Binder designs against a DUF3168 domain-containing protein

A lone glutamate in a loop is the most distinctive residue of the site studied here, because the rest of the surface is formed by helices and is mostly small or greasy. The target is a DUF3168 domain-containing protein from a viral metagenome, and the sequence used may be only one domain of it.

Target sequence: MQIEQGLMTYLLAQSGITDLVGQRIFFVKAAQDVEKPYLVLTKVTGPRESSHDGASGLAHPRFQVSVFAETYAGAKVIALAVQAALEGYQGLMDEVYVDGVFYDDENDFYEDDTKLYHVASDYIIWHGE

The glutamate is E87. Near it lie the target's Q83, A84, A81 and L80, followed by V77, K76, A73 and Y72 along the same face. The target's G16, D19 and L20 supply a second helical patch. The site therefore offers a broad hydrophobic surface with a few polar or charged points around it.

The binder is a 63-residue minibinder. Its first helix and the loop before it face the target, as does its second helix.

Starting binder sequence: GGKNRAKFSEKALEIMAPYLREVLERLGPDSEKAIEIVEDFLEALAEYSPEAAEKLKEMLKSQ

Here is the predicted structure of the unmutated complex.
Amino acid sequence: MQIEQGLMTYLLAQSGITDLVGQRIFFVKAAQDVEKPYLVLTKVTGPRESSHDGASGLAHPRFQVSVFAETYAGAKVIALAVQAALEGYQGLMDEVYVDGVFYDDENDFYEDDTKLYHVASDYIIWHGE
Amino acid sequence: GGKNRAKFSEKALEIMAPYLREVLERLGPDSEKAIEIVEDFLEALAEYSPEAAEKLKEMLKSQ
């Protein structure tokens, strides 16, 4: 949980991001009727996903940062603001020292049920256990 | 900070300019839909960085 909380704390400290989404950054699922735009953070897990490197002793979990916005342009700008803050970052995220953040992938969707554009960007965060 | 804003501007131009040029080419620069898409991106960029929005606007004119 320390790296998850570290990521949240780090993003909430970035004025470039909070100027766009306010404090609306959530783990896993946003609250019902939340104001737009907002971010959802998901730790990506699965049988093919590796999160630890035995040789270096570092963990490297994969996180998806999902932007939900009412326009496609808005979603892309916010996703890019997040990328600017995360990609290549080395330093503290709260109590966790991060050795590096790698931008891995991005996918764009339109959510018919909510009528929101969804830009999902994946990051690999290397840190000590 | 200023470092993140510089990285943002660099990536914004690298990613958005080719996309918007393709929109203008495929739909035509006078297309109402193409104009709407371009203006949406310029407006969204200006909320984060007016400087990035101006740079993108100039790049779209020069090409």

All structures and outcomes below were computed; nothing was tested in the laboratory, and whether any design really binds is unknown. Each design was compared with the parent sequence, meaning the best sequence up to that point.

1. The first design carried the single mutation K11P, in the binder's first helix. Its affinity was predicted to sink below that of the parent sequence, so K11 was kept. In the parent, K11 lay against the target's Q83 and formed a salt bridge with E87. The variant gave no reliable placement on the target. Proline has no positive charge to offer E87, which probably contributed to the loss.

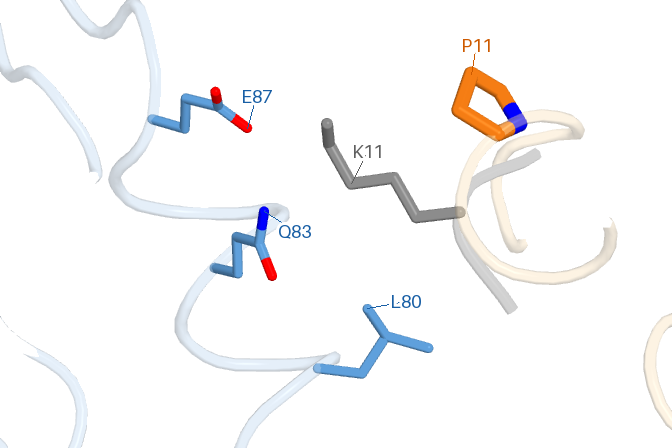
Close-up of K11P, with the old side chain in gray, the new one in orange and the target's L80, Q83 and E87 in blue, the variant being laid onto the earlier design's pose. The close-ups each come from a single predicted structure, whose polar contacts are dashed; the description keeps to bonds found in a majority of the models.

2. This design combined N4R and K7R in the binder's leading loop with L45Q in its second helix. Predicted binding was worse than that of the parent sequence, which stayed in place. N4 had hydrogen-bonded to the target's Q14 and touched A85, K7 had hydrogen-bonded to the backbone of A84 and E87, and L45 had rested on V77. None of these contacts could be placed with confidence afterwards. Polar glutamine is a poorer match than leucine for V77, but the three mutations were not separated.

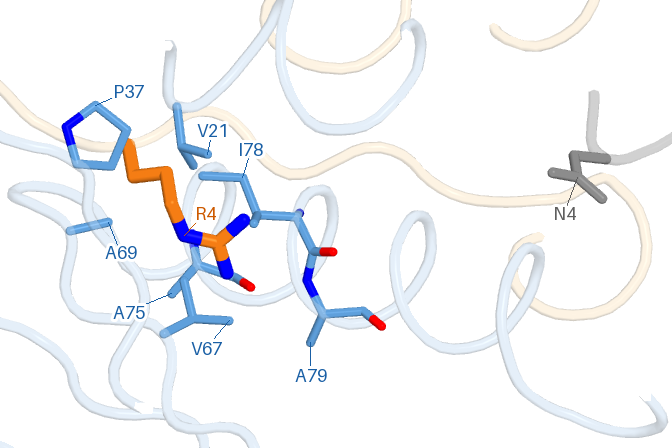
Close-up of N4R, laid onto the earlier design's pose, with the target's V21, P37, V67, A69, A75, I78 and A79.

3. Three mutations were made together: F8A in the loop, K11Y in the first helix and F41Y in the second. When they were modeled, the complex with the target was destabilized, and the parent sequence was retained. F8 had covered the target's V77, L80 and A81, K11 had paired with E87, and F41 had sat against Y72, A73 and K76. The model did not settle on a trustworthy arrangement for the variant. F8A removes a large hydrophobic ring, a likely cost, although the blame cannot be assigned to one mutation.

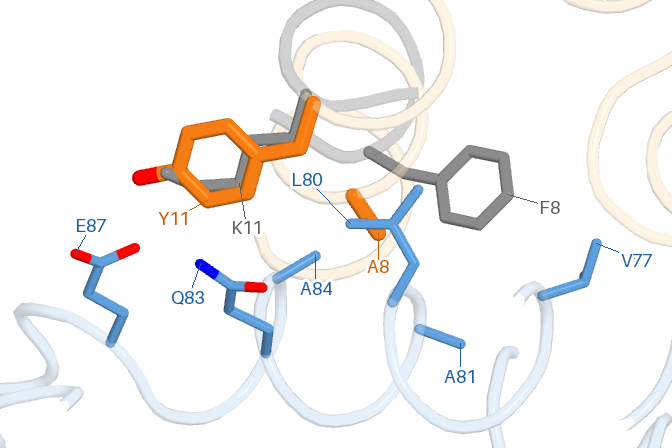
Close-up of K11Y and F8A, laid onto the earlier design's pose, with the target's V77, L80, A81, Q83, A84 and E87.

4. F41V, E47I and Y48L all fell in the binder's second helix. Carrying them, the binder was predicted to be impaired in binding relative to the parent sequence, which was not replaced. F41 had contacted the target's Y72, A73 and K76, and Y48 had contacted G16, L20 and A81, while E47 only grazed L20. No firm contacts could be read for the variant. Two aromatic rings were lost at once, which may have left the surface less well covered, but no single mutation can be held responsible.

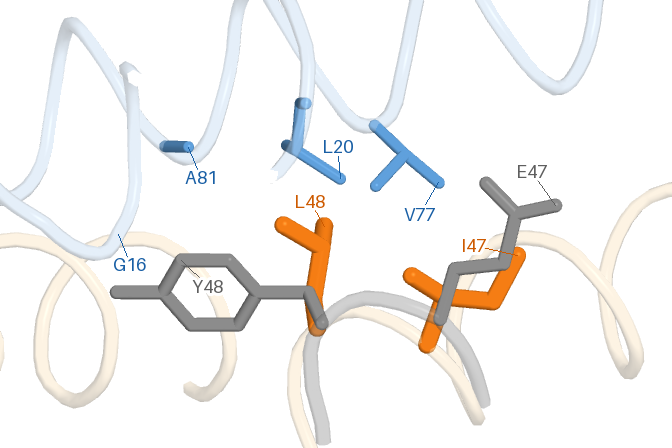
Close-up of Y48L and E47I, laid onto the earlier design's pose, with the target's G16, L20, V77 and A81.

5. Here F41L was tested alone in the second helix. The variant's affinity probably sinks below that of the parent sequence, and F41 was kept. The phenylalanine had rested on the target's Y72, A73 and K76, and the leucine variant had no dependable position there. Leucine is also hydrophobic, so greasiness alone seems not to be enough; the missing aromatic ring is the likelier reason.

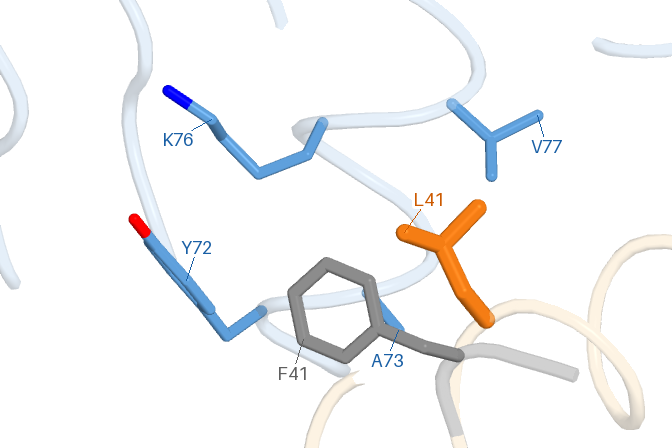
Close-up of F41L, with the target's Y72, A73, K76 and V77.

6. This design joined F8V in the loop, K11A in the first helix and Y48G in the second. Its binding was predicted to be worse than that of the parent sequence, which was carried on unchanged. The starting side chains had reached the target's V77, L80 and A81 from F8, Q83 and E87 from K11, and G16, L20 and A81 from Y48. The variant's placement was too uncertain to show what replaced them. All three mutations shorten the side chain, and Y48G removes it entirely, so lost contact surface is a reasonable but unseparated explanation.

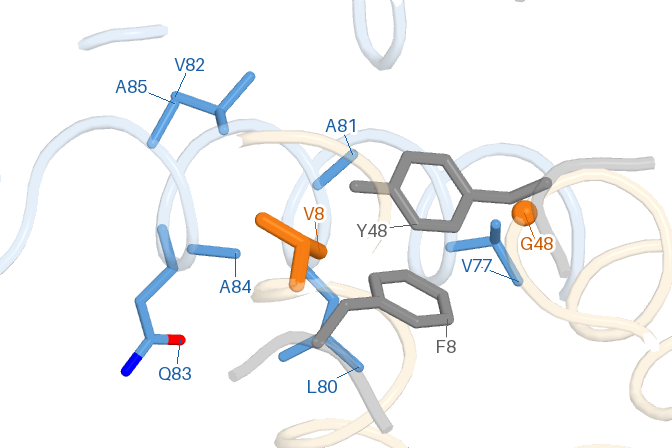
Close-up of F8V and Y48G, laid onto the earlier design's pose, with the target's V77, L80, A81, V82, Q83, A84 and A85.

7. A6I in the loop, A12T in the first helix and Y48F in the second were introduced together. When they were modeled, the complex with the target was strongly stabilized, and this sequence became the new parent. The binder shifted on the target. I6 now met D19 and L20, T12 met A81 and A84, and F48 met L20, V77 and I78. F8 gained L20, and the K11 side chain hydrogen-bonded to the backbone of A84, while N4 lost its bond to Q14 and K7 its contacts with A84. Phenylalanine lacks tyrosine's hydroxyl and so suits the hydrophobic patch around F48, but the credit remains shared among the three.

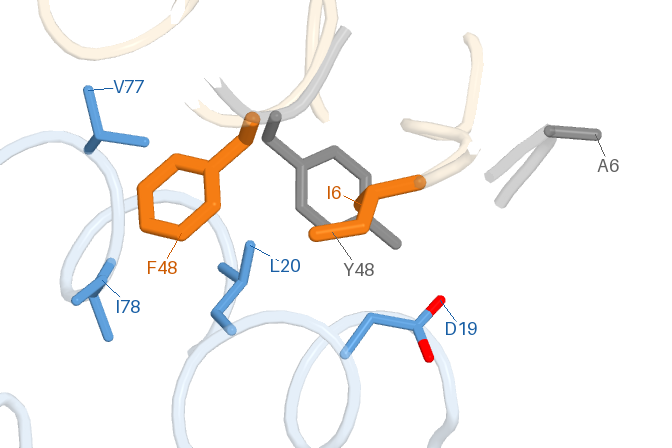
Close-up of Y48F and A6I, with the target's D19, L20, V77 and I78, the old binder being laid onto the new pose.

8. R21I changed one residue of the binder's first helix. Carrying it, the binder was predicted to be badly impaired in binding relative to the parent sequence, so R21 was retained. R21 had made no steady contact with the target, and the variant gave no reliable pose. The contacts do not explain so large a loss.

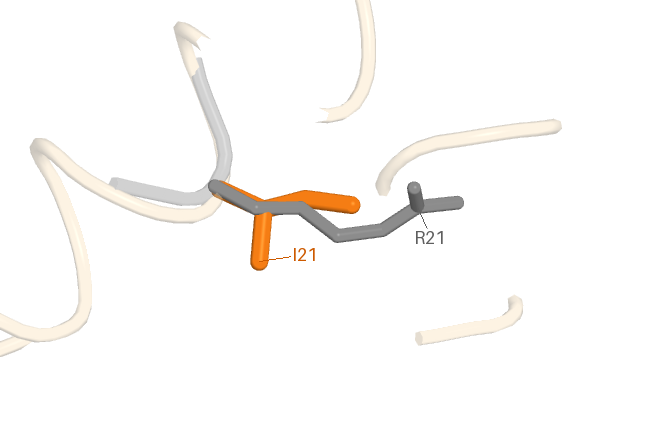
Close-up of R21I, laid onto the earlier design's pose, with no target residue close enough to be drawn.

9. M16F was a single mutation in the first helix. The variant's affinity probably sinks far below that of the parent sequence, and M16 stayed. The methionine had lain against the target's V77 and L80, whereas the phenylalanine could not be placed with confidence. Both side chains are hydrophobic, so the difference may lie in shape: methionine is flexible, and an aromatic ring is rigid.

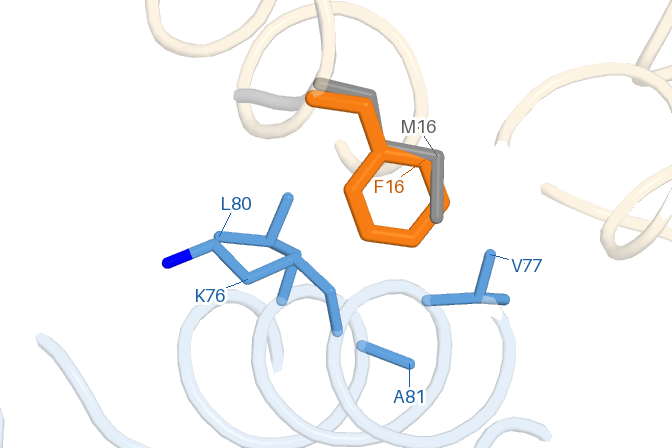
Close-up of M16F, laid onto the earlier design's pose, with the target's K76, V77, L80 and A81.

10. Y19I in the first helix was combined with F41H and A44R in the second. Predicted binding was far worse than that of the parent sequence, which was left as it was. Y19 had touched the target's K76 and L80, F41 had touched K76, V77 and L80, and A44 had sat against A73. The variant kept no contact that could be trusted. Arginine is large and charged where a small alanine had faced another alanine, a probable clash of character, though the other two mutations may have mattered as much.

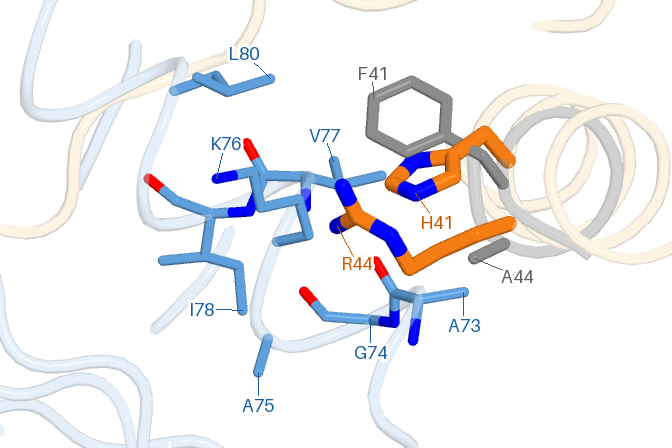
Close-up of F41H and A44R, laid onto the earlier design's pose, with the target's A73, G74, A75, K76, V77, I78 and L80.

11. L45N was tested alone in the second helix. When it was modeled, the complex with the target was severely destabilized, and L45 was kept. The leucine had rested on the target's V77, and the asparagine variant had no settled pose. A polar amide next to a hydrophobic valine is the likely problem.

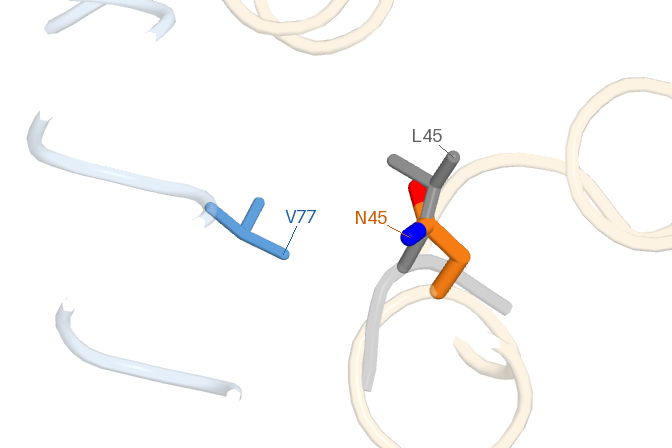
Close-up of L45N, laid onto the earlier design's pose, with the target's V77.

12. K11L returned to the first helix as a single mutation. Carrying it, the binder was predicted to be greatly impaired relative to the parent sequence, and K11 remained. The lysine side chain had hydrogen-bonded to the backbone of the target's A84 and E87 and had lain against A84. Leucine can make no such hydrogen bond and carries no charge, which fits the loss of a dependable pose.

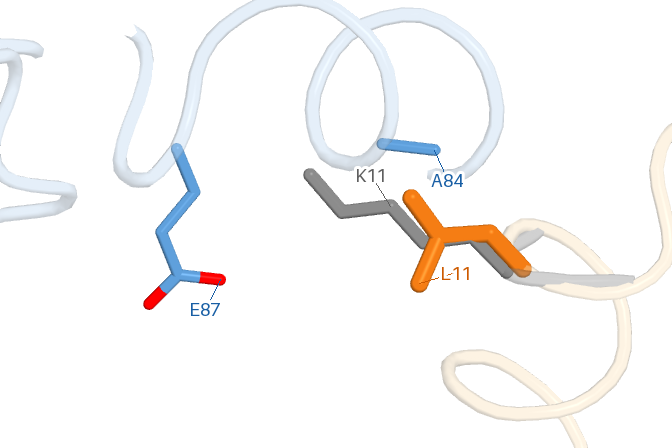
Close-up of K11L, laid onto the earlier design's pose, with the target's A84 and E87.

13. I6A restored the original alanine in the binder's loop. The variant's affinity probably rises above that of the parent sequence, and the mutation was carried forward. I6 had touched the target's D19 and L20; A6 touched only D19. In exchange, the backbone of the neighboring K7 gained a hydrogen bond to D19. That polar contact with an acidic residue may be worth more than the hydrophobic contact given up.

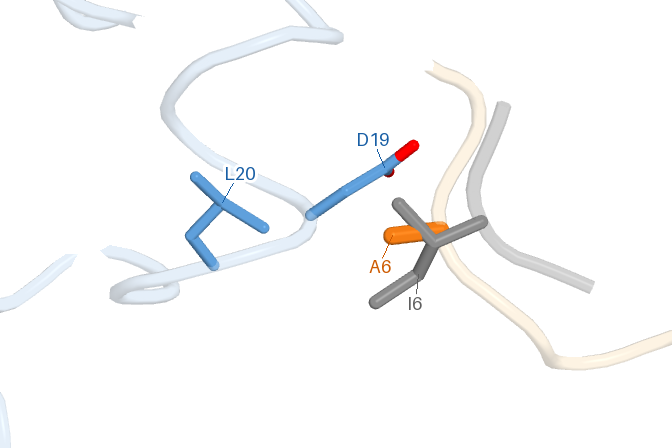
Close-up of I6A, with the target's D19 and L20.

14. A44Q was a single mutation in the second helix. Its binding was predicted to be far worse than that of the parent sequence, so A44 was retained. The alanine had sat against the target's A73, and no confident placement was found for the glutamine. A longer, polar side chain probably does not suit this small, nonpolar contact.

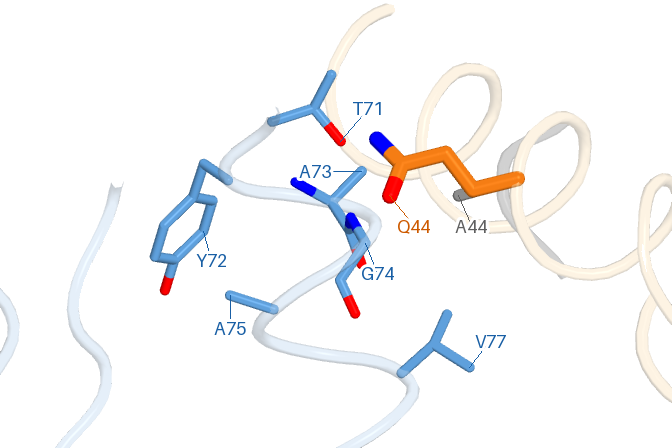
Close-up of A44Q, laid onto the earlier design's pose, with the target's T71, Y72, A73, G74, A75 and V77.

15. M16Y in the first helix was joined by F41M and L45D in the second. When they were modeled, the complex with the target was heavily destabilized, and the parent sequence was kept. M16 and F41 had both contacted the target's V77 and L80, F41 had also reached K76, and L45 had rested on V77. These contacts were not reliably recovered. A charged aspartate facing V77 is a plausible cause, but the mutations were not tested apart.

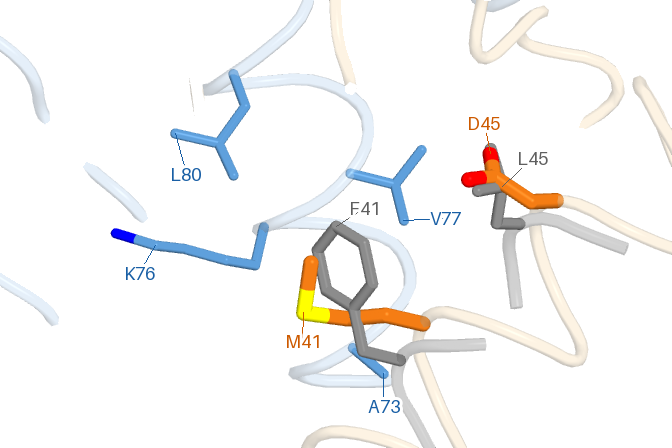
Close-up of F41M and L45D, laid onto the earlier design's pose, with the target's A73, K76, V77 and L80.

16. A17L was made alone in the first helix. Carrying it, the binder was predicted to be essentially unchanged in binding relative to the parent sequence, and A17 was kept. Neither the alanine nor the leucine made a steady contact with the target, so the larger side chain probably had little to act on.

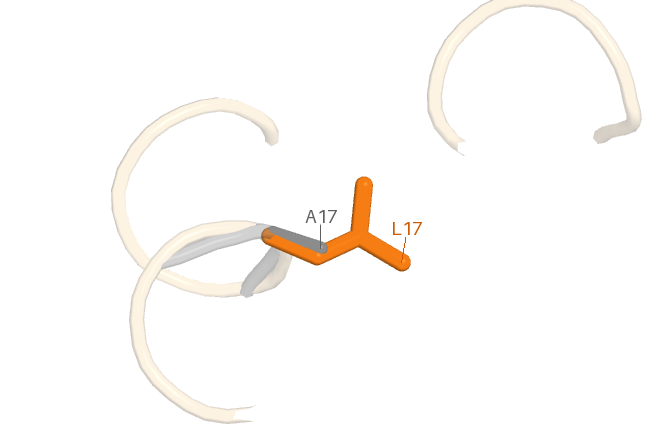
Close-up of A17L, with no target residue close enough to be drawn.

17. K11R and P18R in the first helix were combined with E32P in the second. The variant's affinity probably rises above that of the parent sequence, and all three mutations were adopted. R11 kept the lysine's contacts: side-chain hydrogen bonds to the backbone of the target's A84 and E87, and packing against A84. R18 came just within reach of Q83 and E87, while position 32 touched nothing before or after. Added positive charge near E87 may have helped, but the gain cannot be divided among the three.

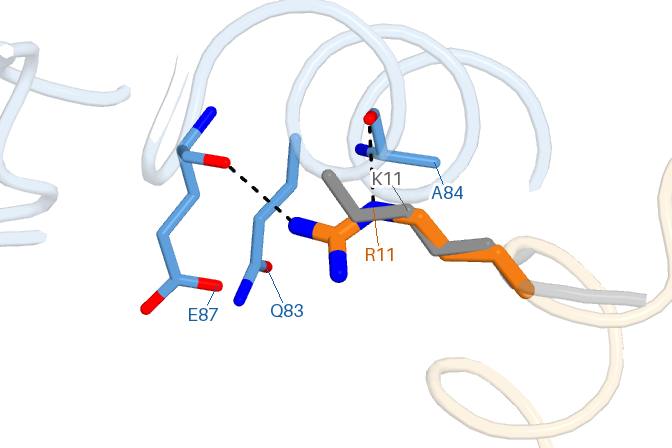
Close-up of K11R, with the target's Q83, A84 and E87.

The last design was the best overall, and its binding was predicted to be far better than that of the starting binder. It differs from the start by K11R, A12T, P18R, E32P and Y48F.

Final binder sequence: GGKNRAKFSERTLEIMARYLREVLERLGPDSPKAIEIVEDFLEALAEFSPEAAEKLKEMLKSQ

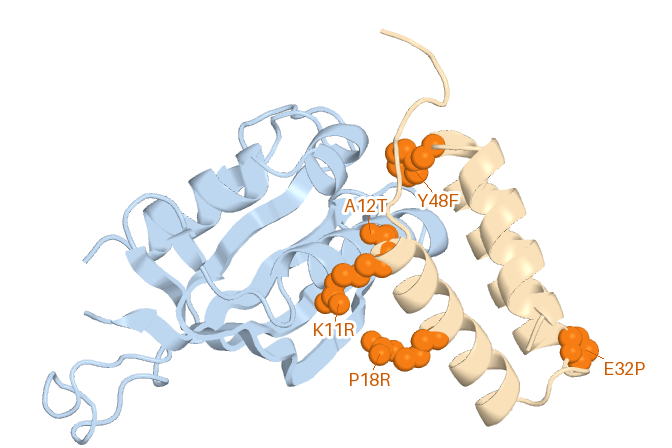
The whole final complex, with the target in pale blue, the binder in pale orange and the side chains that differ from the start as orange spheres.

For this target, the predictions favor a binder that covers the hydrophobic face around V77 and L80 and places a positive charge near E87. At binder position 11, they favor a long, basic side chain. Lysine and arginine both held the backbone of A84 and E87, while proline and leucine each failed alone; whether arginine improves on lysine is unresolved.

Position 41 favors phenylalanine. Leucine failed there alone, and valine, tyrosine, histidine and methionine appeared only in losing combinations. Position 16 favors methionine over phenylalanine, and position 45 favors leucine over polar asparagine. Position 44 should stay small, since glutamine failed alone and arginine failed in company.

Phenylalanine at position 8 and tyrosine at position 19 are also worth keeping, though their replacements were never tested alone. Phenylalanine at 48 and threonine at 12 arrived together in a strong gain, so their separate value is unknown. At position 6, alanine was favored over isoleucine, alongside a backbone hydrogen bond from K7 to D19.

The main things to avoid are polar groups facing V77, bulk facing A73, and loss of the positive charge near E87. R21 is best left alone too, even though its contacts do not show why.